# Mutating a nanobody against a bacterial nucleotidyltransferase substrate binding protein-like protein

Target sequence: MLQKIHDKLEKLEKALEKLEFMLSKGIDKDRAYIDSSIQRFEFVFELFWKSLKAFLEYVGKPAIFPRQIFEEAYKGNLIDEEKTWLQMMKDRNQISHSYDESLADDIYNNIKTYLPILKGTFSKLKSLETDLVTNK

Starting nanobody, numbered sequentially along the chain: QVQLVESGGGLVQPGGSLRLSCAASGSSLRMDLMGWYRQAPGEQRESVASMLNDRFTVYADSVKGRFTISRDNAKNTVALQMNSLKPEDTAVYYCHAILVVSGRDYEYWGQGTQVTVSS

A model of the two together, with the target as the first chain:
């Protein structure tokens, strides 16, 4: 159902705006901005792979696990580089195992490099959806 | 009253090639999703290849590198070029399409065309 894709992209857009806003604030002494950025990244990442999953289901190539989803999305040109998305997955998984300020700093720096890729991929997915709803 | 009409099936030897074609008639609107499914005797129908808006294309793992899907938007048609055919590719191939109008999906299926790969 096309509505499922629309709903996920709407949530993803809002989540990306919130992540970008928090990253734009930089680093504070109390680490609140770092921790908020990481939490927002976790949510963005979840929405992204679920959005890719919804597109794959729509075109008849269902996939269950994030690694499979990124592989299929790359093969279909929804994402440009599988390696970066697998690194995002690794970073997200490391956050949930234990808190470590050095690890959090490394992940925070990685998230800054991911943001342009996330925004570019969102624009591609949104453009695909827009083409569907403006069919004449 | 959209109808999908397949053509191009037949008998071919292993290693051979076939080109399937499917035309969507009864609509002046371009199909949003067009693709191919197949069903072998005793098996479930499976997706072979699909193309969304000429921008997003997927293939079944078993056919990647051997099959190529393409569309002709002017004729509202989709084709499947099948190279290096194997006996395992023997199936009835069904054209599949989705048209989106006002946020609603309308799904269409062809009647199928037989592809047989045998020595």
């Amino acid at each position: 159902m096309l509505q499922k894709i629309h709903d996920k992209l709407e949530k993803l857009e809002k989540a990306l705006e919130k992540l970008e806003f928090m990253l734009s604030k930089g680093i504070d002494k109390d680490r609140a901005y770092i921790d908020s950025s990481i939490q927002r990244f976790e949510f963005v990442f979840e929405l992204f792979w679920k959005s890719l999953k919804a597109f794959l289901e729509y075109v008849g190539k269902p996939a269950i696990f994030p690694r499979q989803i990124f592989e299929e999305a790359y093969k279909g040109n929804l994402i440009d580089e599988e390696k970066t998305w697998l690194q995002m997955m690794k970073d997200r998984n490391q956050i949930s195992h234990s808190y470590d300020e050095s690890l959090a700093d490394d992940i925070y720096n990685n998230i800054k490099t991911y943001l342009p890729i996330l925004k570019g991929t969102f624009s591609k997915l949104k453009s695909l959806e827009t083409d569907l709803v403006t069919n004449k | 009253q959209v109808q999908l009409v397949e053509s191009g099936g037949g008998l071919v030897q292993p290693g051979g090639s076939l080109r399937l074609s499917c035309a969507a008639s009864g609509s002046s609107l371009r199909m949003d999703l067009m693709g191919w499914y197949r069903q072998a005797p005793g098996e479930q129908r499976e997706s072979v290849a699909s193309m969304l808006n000429d921008r997003f294309t997927v293939y079944a793992d078993s056919v990647k590198g051997r099959f190529t899907i393409s569309r002709d938007n002017a004729k509202n048609t989709v084709a499947l070029q099948m190279n290096s055919l194997k006996p395992e590719d023997t199936a009835v191939y069904y054209c599949h399409a989705i048209l989106v109008v006002s946020g609603r999906d309308y799904e269409y299926w062809g009647q199928g065309t037989q592809v047989t790969v045998s020595s």

All structures and effects on binding here are computed rather than measured, and they may be mistaken.

## D105F

Binder D105, in CDR3, hydrogen bonds to target Y58 and rests against it. What happens with phenylalanine in its place?

Prediction: Binding is sharply reduced, and the mutant cannot be placed reliably on the target. Phenylalanine removes both the charge and the hydrogen-bonding oxygens while adding bulk, any of which could be responsible. The starting design remains the current lead.

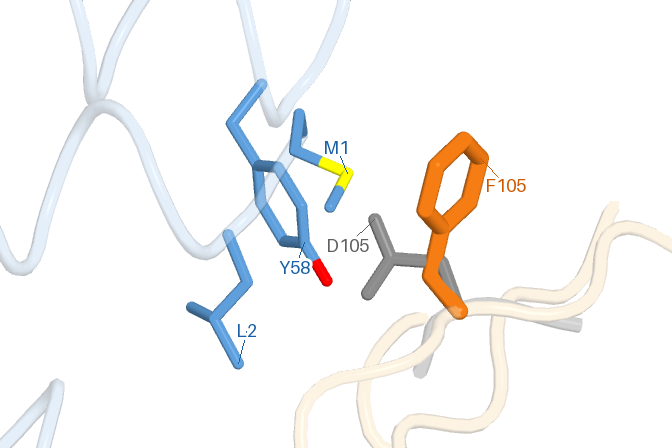
D105F is overlaid on the earlier pose near target M1, L2 and Y58, with the old side chain gray, the new one orange and target residues blue. In every panel, a dashed line is a polar contact in that particular model; a bond that most other predictions lack is treated as absent in the text.

## R55Y, F56L and D105I

In CDR2, binder R55 forms a salt bridge with target D131, hydrogen bonds to S127 and touches L128. Binder F56 lies against target F55, L56, V59, G76 and L78. How do tyrosine and leucine fare here, with isoleucine replacing binder D105?

Prediction: Binding is greatly reduced, with no dependable pose. Losing the polar contacts of two charged residues is a plausible cause, though the three mutations cannot be separated.

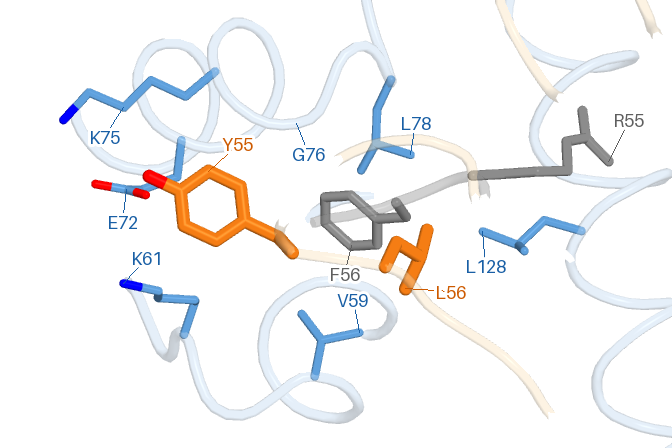
F56L and R55Y are shown with target residues including V59, G76, L78 and L128.

## V100L and D105F

Binder V100, in CDR3, touches target L2 and L132. What if it grows to leucine while phenylalanine replaces binder D105 beside target Y58?

Prediction: Again binding is strongly reduced, and no clear binding mode emerges. D105F does this alone, so we learn only that V100L does not rescue it.

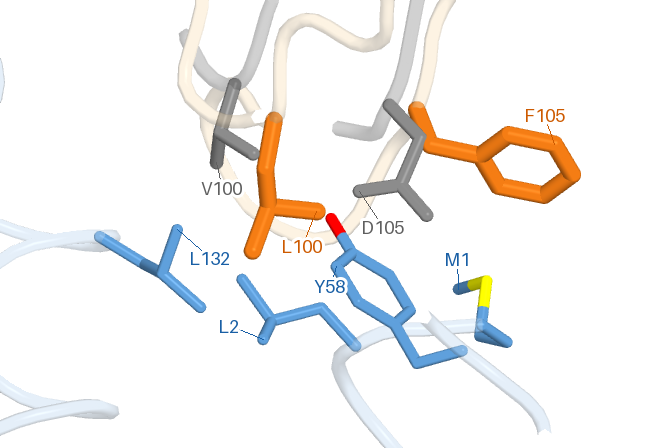
D105F and V100L are overlaid on the earlier pose near target M1, L2, Y58 and L132.

## D105N

Asparagine is about the size of aspartate and can hydrogen bond, but is neutral. How does it fare at binder position 105, facing target Y58?

Prediction: Even this small change leaves binding greatly reduced and the pose uncertain. Bulk alone therefore seems not to explain the earlier losses. The site probably favors the carboxylate, a stronger hydrogen bond acceptor than an amide.

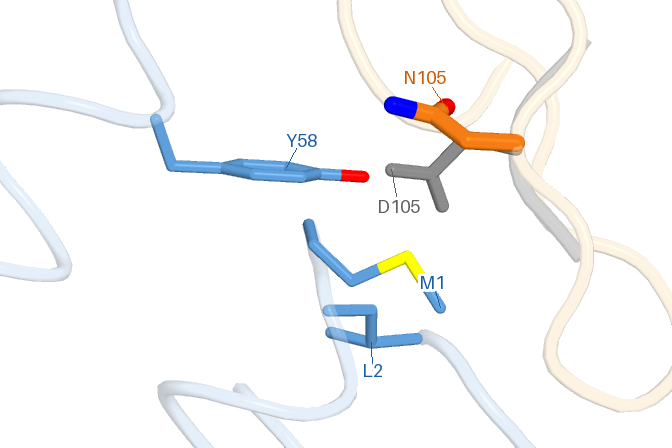
D105N is overlaid on the earlier pose beside target M1, L2 and Y58.

## L29Q and F56L

Binder L29, in CDR1, touches target K136, while binder F56 covers the largely nonpolar patch around target V59 and L78. What do a polar glutamine and a smaller leucine do?

Prediction: Binding is improved, and this mutant becomes the current lead. Binder Q29 only grazes target K136. Binder L56 keeps target F55, V59, G76 and L78 but loses target L56, and binder S47 now meets target G60. These contacts do not readily explain the gain.

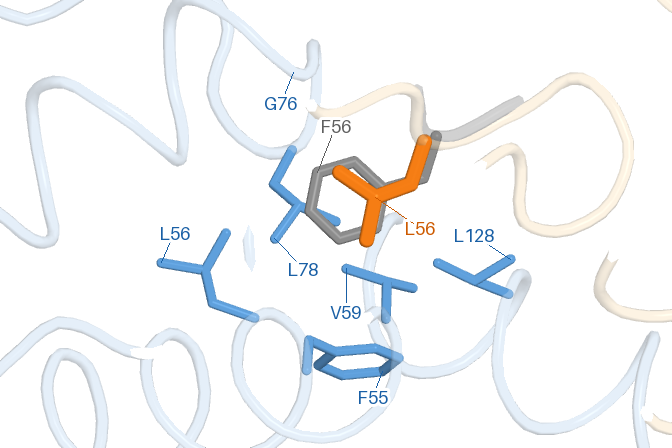
F56L is shown among target F55, L56, V59, G76, L78 and L128.

## D32S, V58F and I98R

Binder D32 (CDR1) touches target L132 and forms a salt bridge with K136. Binder V58 (CDR2) contacts target V59 and K61, and binder I98 (CDR3) scarcely reaches target Y58. What follows when they become serine, phenylalanine and arginine?

Prediction: The combination improves binding, and all three mutations carry forward. Binder S32 trades the salt bridge for a hydrogen bond to target Y58, while binder R98 lies against that tyrosine and bonds to its backbone. Binder F58 keeps valine's partners and extends to target G76 and L78. Fuller packing and the new hydrogen bonds may both contribute.

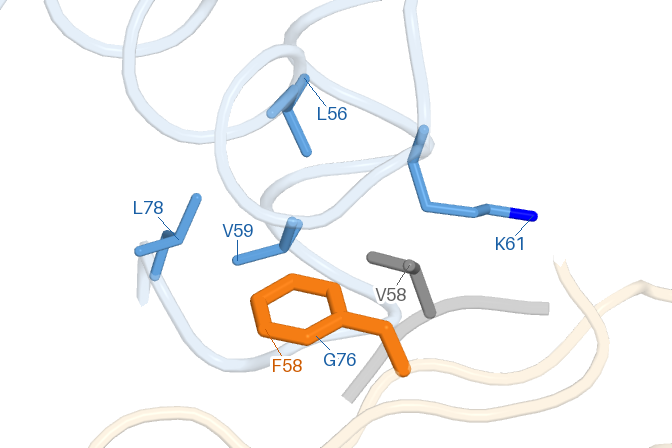
V58F is shown with target L56, V59, K61, G76 and L78.

## R30T and T57V

Binder R30, in CDR1, lies along K136, the target's last residue, and hydrogen bonds to its backbone. Binder T57, in CDR2, brushes target K75 and G76. What is the effect of threonine at 30 and valine at 57?

Prediction: Binding is reduced. Binder T30 only skims target N135, and binder V57 stays peripheral. The likelier cause is that threonine is too short to hold the target's tail.

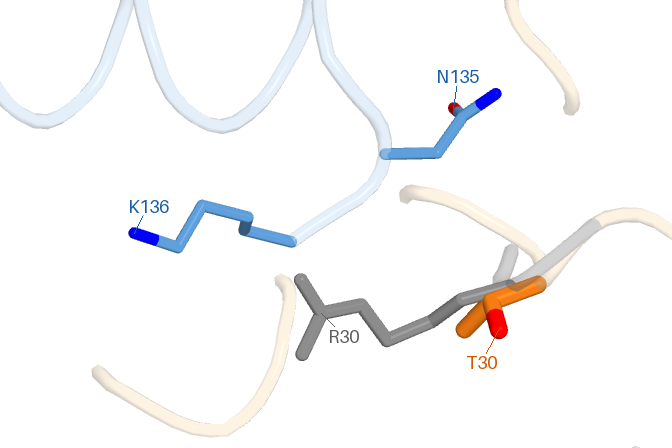
R30T is shown beside target N135 and K136.

## L33A and F58Y

Binder L33, in CDR1, sits against target Y58 and V59, and binder F58 spans target V59, K61, G76 and L78. What if the leucine shrinks to alanine and the ring gains a hydroxyl?

Prediction: A large reduction in binding follows. Binder A33 hardly reaches target Y58, and the new tyrosine exchanges target L78 for target L56. A gap at position 33, a hydroxyl in nonpolar surroundings, or both could account for it.

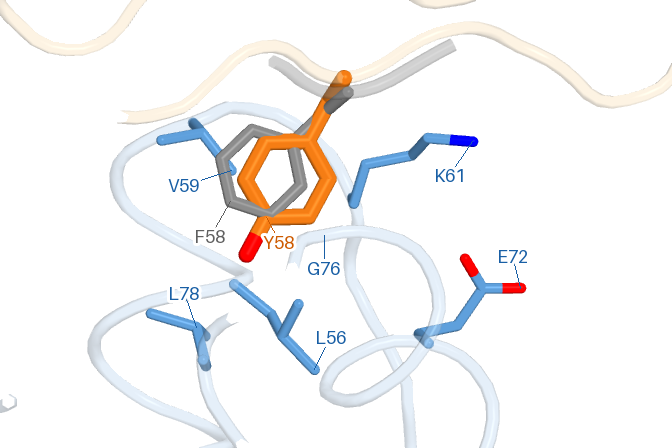
F58Y is shown with target L56, V59, K61, E72, G76 and L78.

## N53L

Binder N53, in CDR2, rests on target D131 and L132. How does leucine, similar in size but nonpolar, compare?

Prediction: Binding is improved, and N53L joins the current lead. Leucine keeps the same partners, probably making a better hydrophobic match to target L132. Elsewhere, binder L52 gains contact with target L128 and binder R30 with target N135, while binder V100 loses a backbone hydrogen bond to N135.

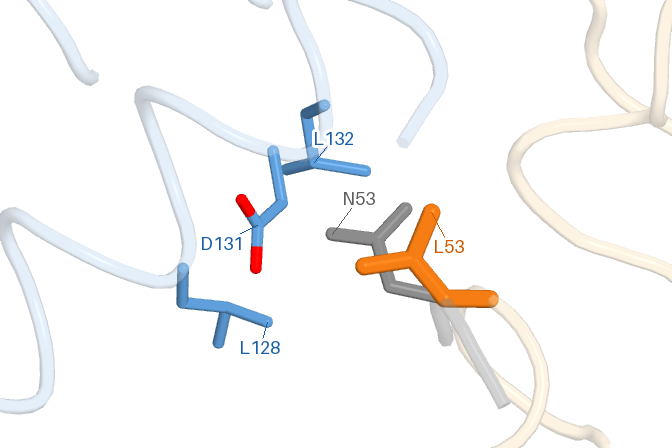
N53L is shown next to target L128, D131 and L132.

## R30E and F58M

Binder R30 now holds target N135 and K136, and binder F58 reaches across to target L78. What comes of reversing the charge at 30 and replacing the ring with flexible methionine?

Prediction: This pair reduces binding. Binder E30 retains only its backbone hydrogen bond to target N135, and binder M58 misses target L78. Binder S32 and R98 also lose their hydrogen bonds to target Y58, suggesting that the interface loosens beyond the mutated sites.

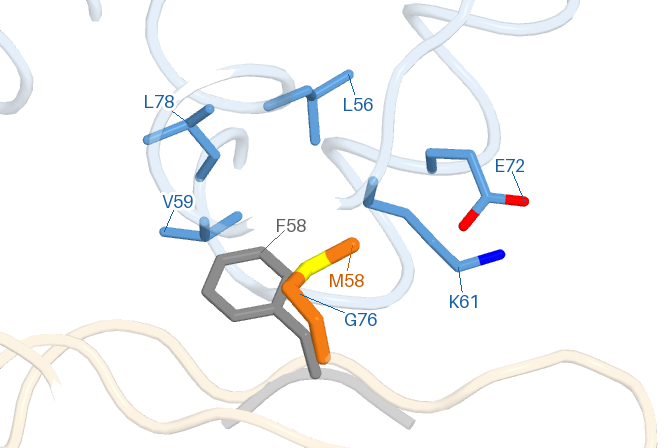
F58M is shown with target residues including V59, K61, G76 and L78.

## S32K, L56I and D105E

Binder S32 and D105 both hydrogen bond to target Y58, and binder L56 touches target L78 and L128. What happens with longer side chains at 32 and 105 and isoleucine at 56?

Prediction: Binding is reduced. Binder K32 bonds to the backbone of target D131 and T134, and binder E105 to that of target M1 and L2. Binder I56 swaps target L128 for N77. The new hydrogen bonds apparently do not repay what is lost, including both of those bonds to target Y58.

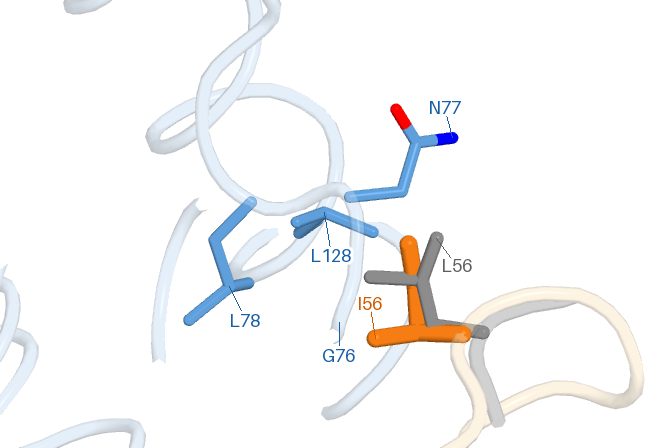
L56I is shown near target G76, N77, L78 and L128.

## L33P and F58W

Binder L33 contacts target Y58 and V59, and binder F58 fills the space by target K61, G76 and L78. How do proline and the larger tryptophan fare?

Prediction: Binding is essentially unchanged, so the current lead stays. Proline keeps both of leucine's partners. Tryptophan keeps phenylalanine's, adds target L56 and hydrogen bonds to the backbone of target E72. Preserved packing may explain the tolerance, although the extra contacts bring no net gain.

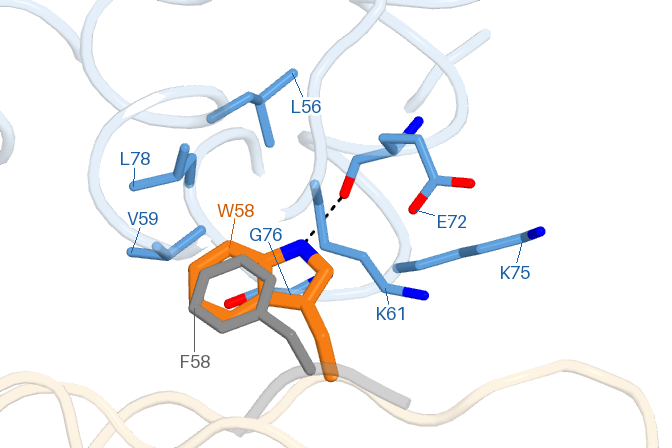
F58W is shown with target residues including L56, V59, K61, E72 and L78.

## R30Q, L53R and G103V

Binder R30 grips target N135 and K136, binder L53 rests on target D131 and L132, and binder G103, in CDR3, grazes target L2. What do glutamine, arginine and valine do in their places?

Prediction: Together they reduce binding. Binder Q30 lets go of the tail, merely brushing target T134, and binder V103 finds no lasting partner. Binder R53 hydrogen bonds to target T134 and the backbone of D131 and L132, but no longer packs against L132. Losing the tail and that nonpolar contact probably outweighs the added bonds.

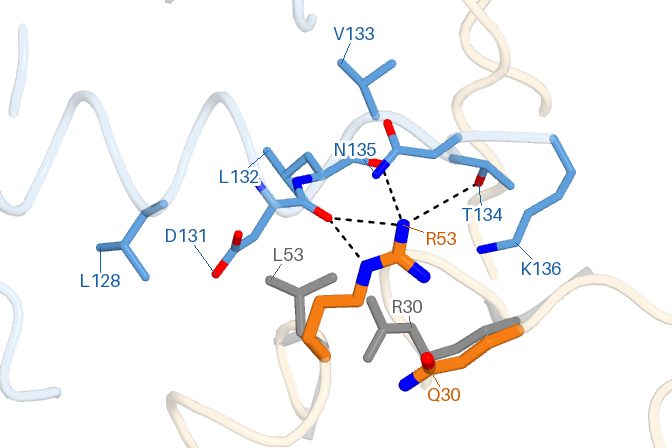
L53R and R30Q are shown with target L128 and D131 through K136.

## R30A, L52M and Y59H

Binder R30 holds the target's tail. In CDR2, binder L52 nestles among target Y58, V59, L128 and L132, and the backbone of binder Y59 hydrogen bonds to target K61. What if they become alanine, methionine and histidine?

Prediction: The mutant shows reduced binding. Binder M52 and H59 keep the old contacts, but binder A30 retains only its backbone bond to target N135. Binder L56 also loses target L78, and binder R98 its hydrogen bond. The missing arginine is a reasonable suspect, though it is not tested alone.

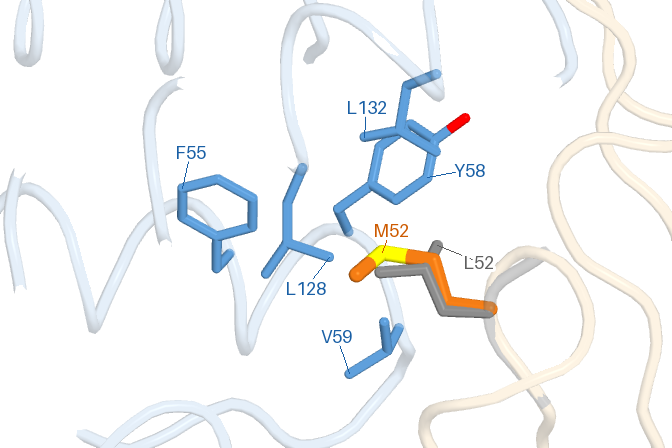
L52M is shown among target F55, Y58, V59, L128 and L132.

## R30M, F58Y and Y59A

Binder R30 bonds to target N135 and K136, binder F58 covers the patch around target L78, and binder Y59 meets target K61 through its backbone. How do methionine, tyrosine and alanine compare?

Prediction: Binding is sharply reduced. Binder M30 touches target K136 without hydrogen bonding, while binder A59 keeps its backbone bond. The new tyrosine retains phenylalanine's partners and bonds to the backbone of target G76, so the contacts do not fully explain so large a loss. Both mutants containing F58Y fare very poorly, which casts suspicion on the hydroxyl without isolating it.

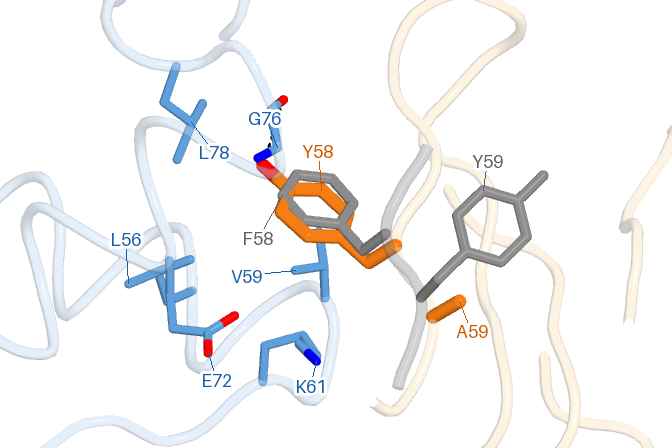
F58Y and Y59A are shown with target residues including V59, K61, G76 and L78.

## L52K, L56I and R98M

Binder L52 is surrounded by target Y58, V59, L128 and L132. Binder L56 touches target L78 and L128, and binder R98 bonds to the backbone of target Y58. What is the effect of lysine, isoleucine and methionine, respectively?

Prediction: Binding is greatly reduced, and no trustworthy pose remains. Burying lysine's charge among nonpolar side chains is probably costly, and methionine cannot supply arginine's hydrogen bond.

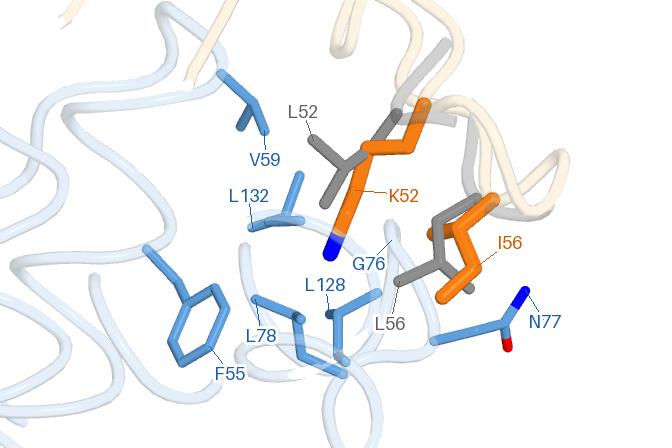
L52K and L56I are overlaid on the earlier pose near target V59, L78, L128 and L132.

## L56Q

Binder L56 bridges target L78 and L128. What happens when it becomes polar glutamine?

Prediction: This single mutation reduces binding. Binder Q56 keeps target L128 but loses L78. Binder R55 also loses its salt bridge to target D131, and binder R30 part of its hold on the tail. An amide likely suits the space between two leucines less well than a hydrocarbon does.

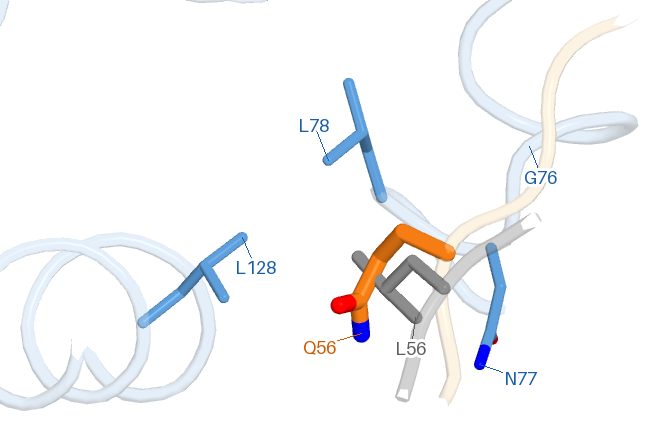
L56Q is shown near target G76, N77, L78 and L128.

## The final design and what the target favors

The best design carries L29Q, D32S, N53L, F56L, V58F and I98R, and its predicted binding is greatly improved over the start.

Final sequence: QVQLVESGGGLVQPGGSLRLSCAASGSSQRMSLMGWYRQAPGEQRESVASMLLDRLTFYADSVKGRFTISRDNAKNTVALQMNSLKPEDTAVYYCHARLVVSGRDYEYWGQGTQVTVSS

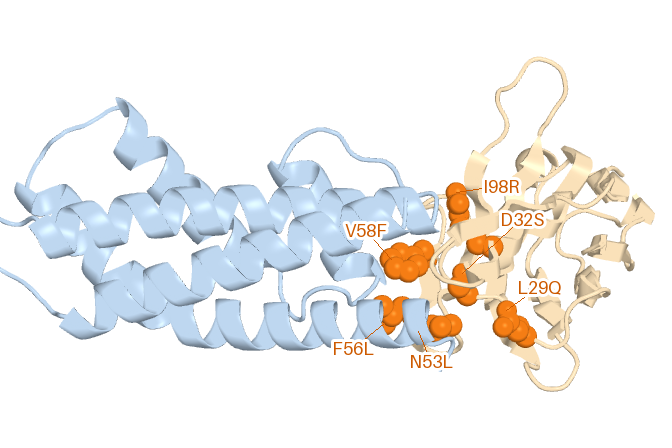
The final complex is shown with the target pale blue, the binder pale orange and side chains that differ from the start as orange spheres.

The predictions favor a hydrophobic CDR2 surface against target V59, L78, L128 and L132, with leucines at binder positions 52, 53 and 56 and phenylalanine at 58. Single mutations support leucine over an amide at both 53 and 56. Binder position 33 appears to need enough nonpolar bulk to reach target Y58 and V59, and proline there is tolerated together with tryptophan at 58.

Around this core, the predictions favor specific polar contacts. Binder S32, R98 and D105 converge on target Y58, and at 105 even asparagine is a poor substitute. Binder R30 holds the target's tail, and binder R55 pairs with target D131.

For predicted binding, avoid replacing binder D105 or putting polar or charged residues in place of the CDR2 leucines. Replacing binder R30, trimming position 33 to alanine and using tyrosine at 58 also look unfavorable, though that evidence comes only from combined mutations. Extra hydrogen bonds do not in themselves improve predicted binding, especially when existing contacts are lost along the way.